# Mutations in a minibinder against a DUF433 domain-containing protein

The target was a bacterial DUF433 domain-containing protein.

Target sequence: MTRTAADLTPREVAELAGVPKRAIEKAIEEKVLLVHTGKIPALRSGKAVGTRRFLGVESVAYATLVRRLTGDVTLTIAGKRKLIKALKSHELSRLKTAHVEIAPSVTADIGELAGEALERTDRYLRARETWIDSVSGIKGGLPVIRGTRLTVHSIEARLEHGDSMDDIAAENPDLPREALEAALLFARSHPLSGRPQSVSRRPAA

Starting binder sequence: MSEEEIMEILGLKEEEDFNIFVKLFLEIKKEYPNLDDYEINRKMRDKYENDPYSEGLEYVYDNVEYDDVIDALEEIEKLFD

Computed backbone of the complex, before any changes:
Amino acid sequence: MTRTAADLTPREVAELAGVPKRAIEKAIEEKVLLVHTGKIPALRSGKAVGTRRFLGVESVAYATLVRRLTGDVTLTIAGKRKLIKALKSHELSRLKTAHVEIAPSVTADIGELAGEALERTDRYLRARETWIDSVSGIKGGLPVIRGTRLTVHSIEARLEHGDSMDDIAAENPDLPREALEAALLFARSHPLSGRPQSVSRRPAA
Amino acid sequence: MSEEEIMEILGLKEEEDFNIFVKLFLEIKKEYPNLDDYEINRKMRDKYENDPYSEGLEYVYDNVEYDDVIDALEEIEKLFD
């Protein structure tokens, strides 16, 4: 069964493509990546609605290609827009074998350049749908691994405190590794409000 | 949306910092009237990155989620346009 375009946040795209989130934000601002929007429940004021911005899976392929081509090939903004448009014409399952034109008479082998990132994306999307859930009455509706009270952020926190994924997996033998990995990626991509992500930002060089 | 609510979204406690943020937005919008809020944000961020002593802008771009920044610009545009 072929999935329709899956909604990914800019942070999810960045994590899956192995790029800084600012690279995705810049691509949006340059009108290379085009977001679609959704609304969230109004804030406490009752009048403001938050907007969430989403990208398709082709954005992961795009970001990976640009990252890997850096230093060898530079695309113009117009070339980048052509690239994302070509990528959008393919479903995720077909992108791994696709060859797309990046310039006249020049094609990019998507499987070679972005195949690993696209496979990670496919695994993540399946695991997110299967294993990541927000349920009223469980941990205040925070994202958890389905069937447990383990918040995705607790997985992230354990790794930050020096535990290994192997340690977490051993303590949770009923959970497949893919559930734990999706929880970690989800946590990194959905930081908790009101908490700095890097309290000690890396010092300037 | 009120100025106070926008300031809350941006995490800005001082009206002076908010006024600096709004002034930069309006200056860029006046200079580039055809740009949308994403494109204006790009220019605001570029200008901030070239001025390391802009504390109010530094706070916003270092701490506030991207969706909230863009939402705030859309509301500022409604309020002052």

All structures and changes in binding were computed, and none was measured.

## Trial 1: I70V

I70V scored far below the starting design, which remained the reference, the best design so far. In binder helix 5, I70 had rested against target R53, but the valine variant could not be placed reliably on the target. Valine is one carbon smaller, so this contact may have needed isoleucine's reach.

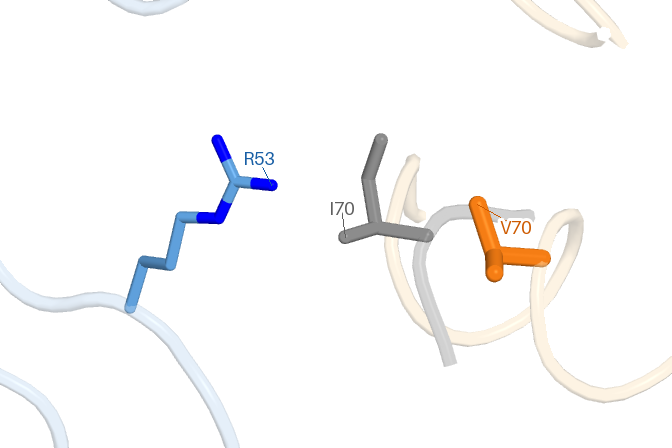
I70V beside target R53, with the old side chain in gray, the new one in orange and the target in blue. Dashes in these pictures mark polar contacts in a single prediction; the text follows the consensus of the predictions, so the two can differ.

## Trial 2: Y38T+E39A+E65I

Y38T+E39A+E65I was a far poorer predicted binder than the reference. In helix 3, Y38 had touched target I28, E29 and R53 and hydrogen-bonded to R53, while E39 lay against target K31. Binder loop residue E65 had formed a salt bridge with target R11. No dependable complex emerged, and the lost bulk and lost charges could not be judged separately.

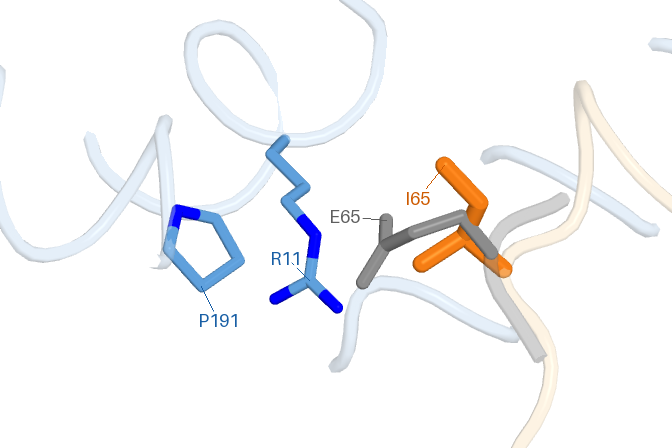
E65I overlaid on the earlier design's pose, near target R11 and P191.

## Trial 3: D67Q+I70Y+D71Q

D67Q+I70Y+D71Q, all in helix 5, ranked far worse and left the binding mode uncertain. D67 had made salt bridges with target R52 and R53, and D71 with R53. Neutral glutamines cannot form such bridges, and tyrosine may have crowded R53 where I70 had fitted, but no single cause was isolated.

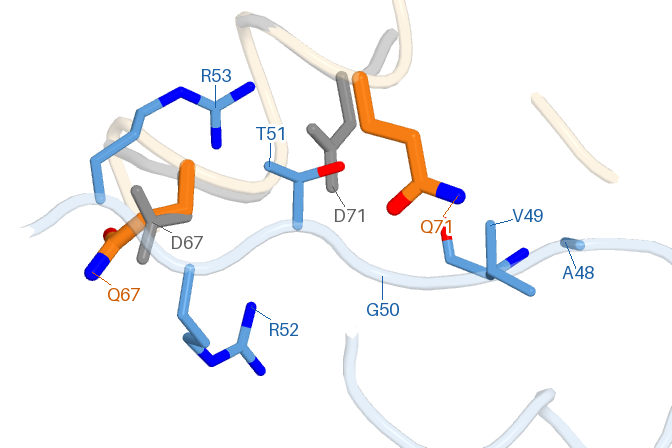
D67Q and D71Q overlaid on the earlier design's pose, with target A48 through R53.

## Trial 4: E65R

The predicted effect of E65R was strongly negative, with no trustworthy placement of the binder. The mutation reversed the charge of the loop residue paired with target R11, probably turning attraction into repulsion.

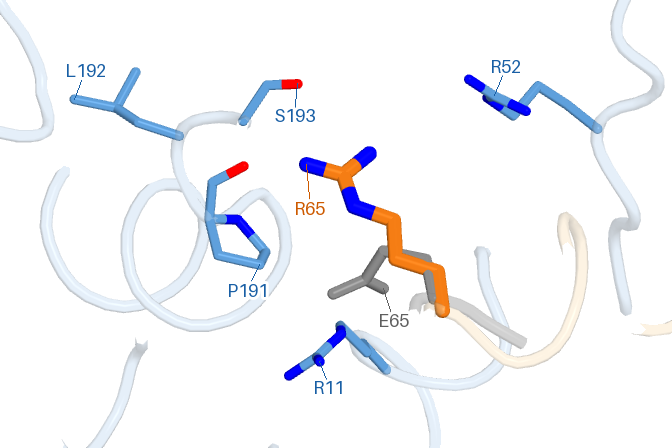
E65R overlaid on the earlier design's pose, near target R11, R52 and P191 through S193.

## Trial 5: E39D

E39D was predicted to bind far worse than the reference. E39 in helix 3 had leaned on target K31, and the variant yielded no reliable complex. Aspartate kept the charge but was shorter, which suggested that length mattered, although this modest contact hardly explained so large a drop.

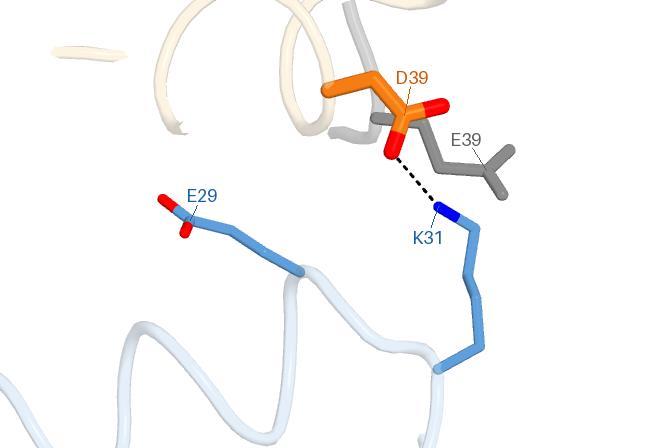
E39D with target E29 and K31.

## Trial 6: Y66F

Y66F ranked better and became the reference. In helix 5, Y66 had lain against target E25 and E29 and hydrogen-bonded to E29. Phenylalanine gave up that bond, kept both packing contacts and also reached target I28. A wholly nonpolar ring may have better suited I28 and the carbon stems of the glutamates. The gain came even though binder Y38 lost contact with target E29 and binder D67 lost its salt bridge to target R52.

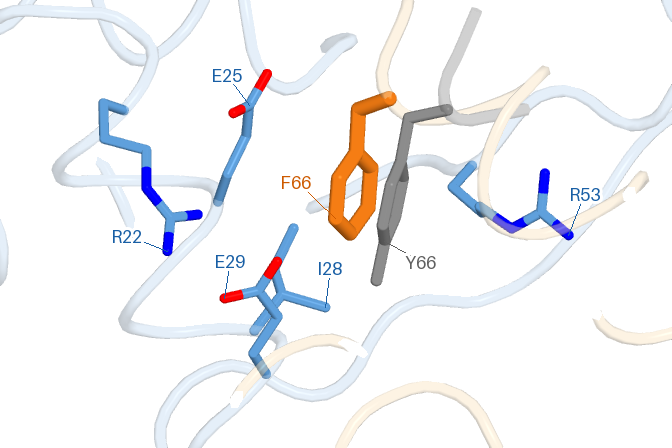
Y66F among target R22, E25, I28, E29 and R53.

## Trial 7: I9E+I20K+R42L

I9E+I20K+R42L scored far below the new reference, and its contacts could not be established. I9 in helix 1 had touched target R195, whereas I20 in helix 2 had no consistent target partner. R42 in helix 3 had formed a salt bridge with target E30 while sitting near the like-charged target R22 and K26. Losing that bridge may have hurt, or replacing the isoleucines with charged residues may have disturbed the binder's own fold.

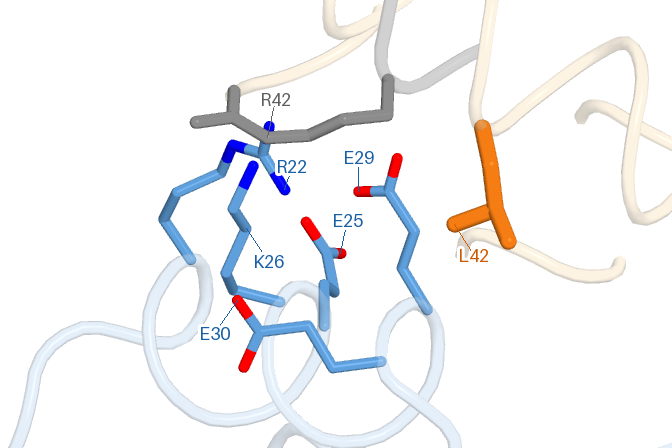
R42L with target R22, E25, K26, E29 and E30.

## Trial 8: Y38F

Y38F was a poorer predicted binder and was not kept. The ring in helix 3 still met target I28 and R53 and now touched V35, but the hydrogen bond to R53 disappeared and the binder shifted. The same substitution had helped at position 66; here, the hydroxyl apparently helped to anchor the binder.

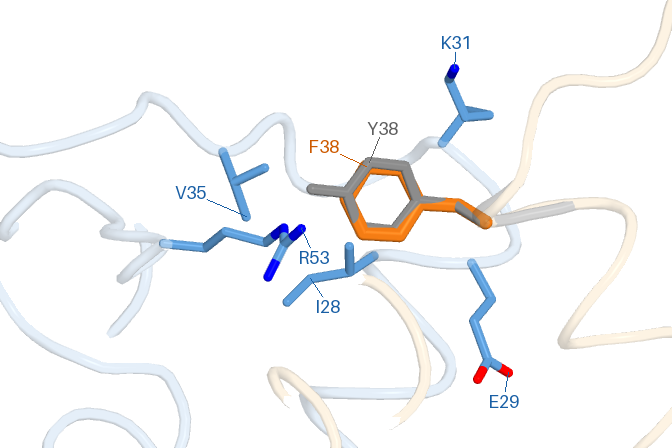
Y38F among target I28, E29, K31, V35 and R53.

## Trial 9: R45H+E65D+D71N

R45H+E65D+D71N had a positive predicted effect and was carried forward as the reference. In helix 3, H45 stayed against target R22 without arginine's full positive charge, plausibly easing repulsion. D65 preserved the loop's salt bridge with target R11.

In helix 5, N71 kept the hydrogen bond to the backbone of target T51, added packing there, and replaced the salt bridge to target R53 with a hydrogen bond. Binder N63 also gained a backbone hydrogen bond with target R195. The credit belonged to the combination.

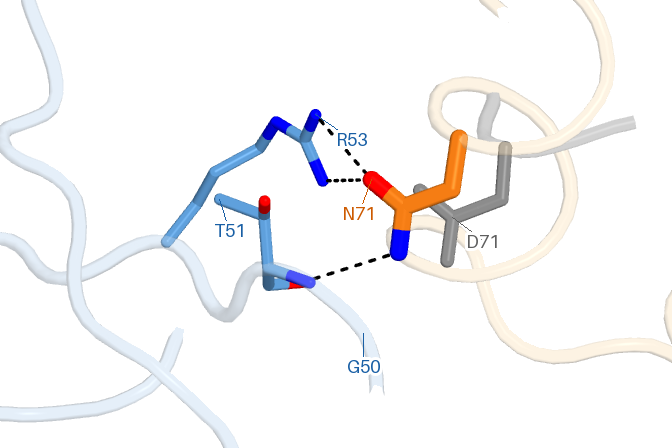
D71N beside target G50, T51 and R53.

## Trial 10: D36A

D36A ranked far worse than the reference and gave no convincing bound structure. Alanine removed the carboxylate through which this binder loop had paired with target K31, suggesting that the salt bridge was an important anchor.

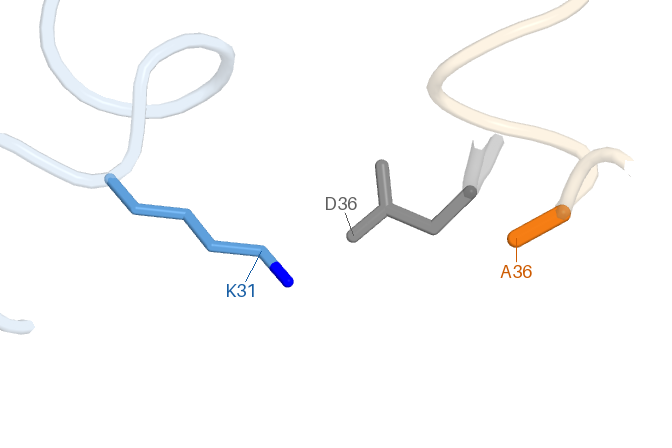
D36A beside target K31.

## Trial 11: D36Y+N63E+N71Q

With D36Y+N63E+N71Q, the design was predicted to bind far worse, and its position on the target was uncertain. Losing D36's salt bridge to target K31 may have sufficed, as D36A suggested. Longer side chains could also have disrupted the hydrogen bonds from N63 in helix 4 to target R195 and from N71 to target T51 and R53.

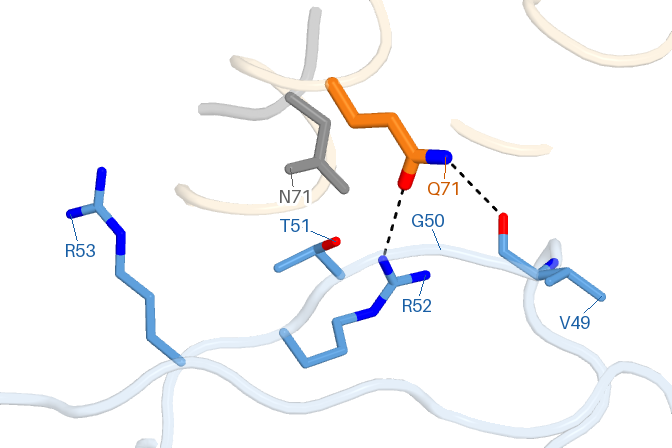
N71Q with target V49 through R53.

## Trial 12: D36S+N41Q+N63D

D36S+N41Q+N63D scored far below the reference, without a dependable model of the interface. Serine, though polar, offered target K31 no negative charge. N41 in helix 3 had hydrogen-bonded to target E29, and N63 to target R195, so those mutations may also have contributed.

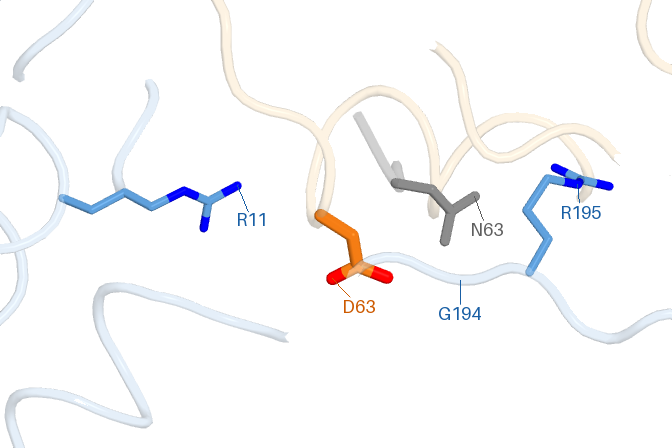
N63D near target R11, G194 and R195.

## Trial 13: D17E+E39T+N71T

The predicted effect of D17E+E39T+N71T was strongly negative. D17 in helix 2 had formed a salt bridge with target R201, E39 had met target K31, and N71 had engaged target T51 and R53. The new contacts were unresolved. Short, branched threonines may have lacked reach or strained their helices, but the three effects could not be separated.

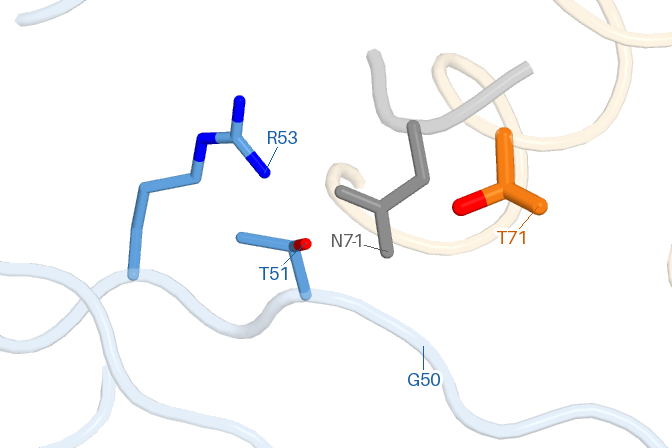
N71T beside target G50, T51 and R53.

## Trial 14: Y38Q+F66K+D67Q

Y38Q+F66K+D67Q made a far poorer predicted binder that could not be positioned reliably. It removed both aromatic rings lying against target I28, along with the charge that paired D67 with target R52 and R53. Packing and electrostatic attraction probably suffered together.

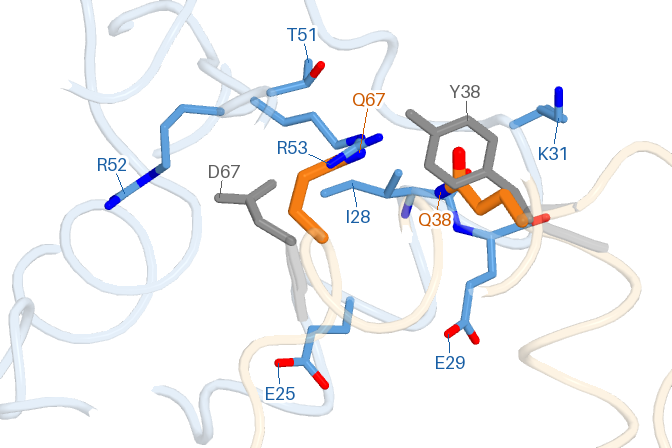
Y38Q and D67Q overlaid on the earlier design's pose, with target residues including I28, E29, R52 and R53.

## Trial 15: D17N+R42M+E58H

D17N+R42M+E58H scored above the reference and replaced it. In helix 3, M42 lay against target K26, E29 and E30, losing the salt bridge to E30 but also removing a positive charge near target R22 and K26. N17 and, in helix 4, H58 no longer held target R201 and R202, respectively.

The binder shifted, and its Y38 regained target E29, while its E55 and N63 lost their bonds to target R201 and R195. Reduced repulsion may have outweighed these losses, although R42M was never tested alone. Leucine, also neutral, had come with different mutations in trial 7, so the two could not be compared directly.

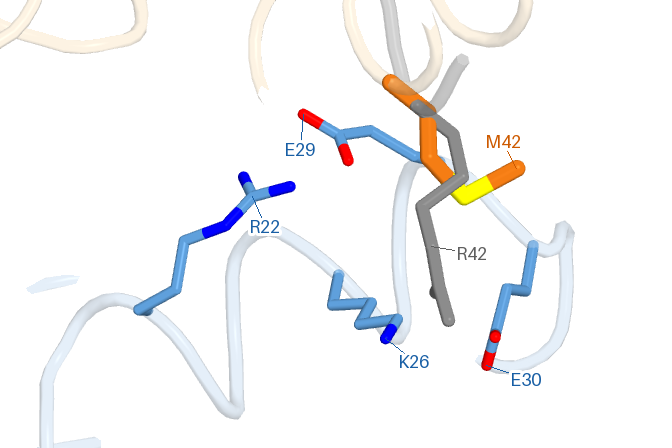
R42M among target R22, K26, E29 and E30.

## The final design

The best design overall came from trial 15 and carried D17N+R42M+R45H+E58H+E65D+Y66F+D71N. It ranked far better than the start, and its interface was predicted with confidence.

Final binder sequence: MSEEEIMEILGLKEEENFNIFVKLFLEIKKEYPNLDDYEINMKMHDKYENDPYSEGLHYVYDNVDFDDVINALEEIEKLFD

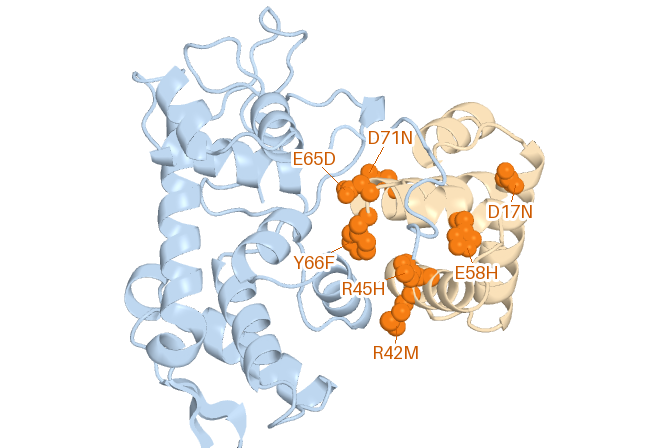
The final complex, with the target in pale blue, the binder in pale orange and side chains that differ from the start as orange spheres.

## What this target wanted from a binder

The predictions favored an interface carried by binder helices 3 and 5, with aromatic rings against target I28 and E29. Position 38 preferred tyrosine, which hydrogen-bonded to target R53, whereas position 66 preferred phenylalanine.

Around these rings, the favored design matched binder acids to target bases: D36 to K31, D65 to R11, D68 to R52, and D67 and E74 to R53. Binder N41 hydrogen-bonded to target E29, and binder N71 to target T51 and R53. Near target R22 and K26, methionine at 42 and histidine at 45 were favored over arginines, though only within combined mutations.

The predictions argued against removing the acid at 36, reversing the charge at 65, dropping the hydroxyl at 38, and shortening E39 or I70 by even one carbon.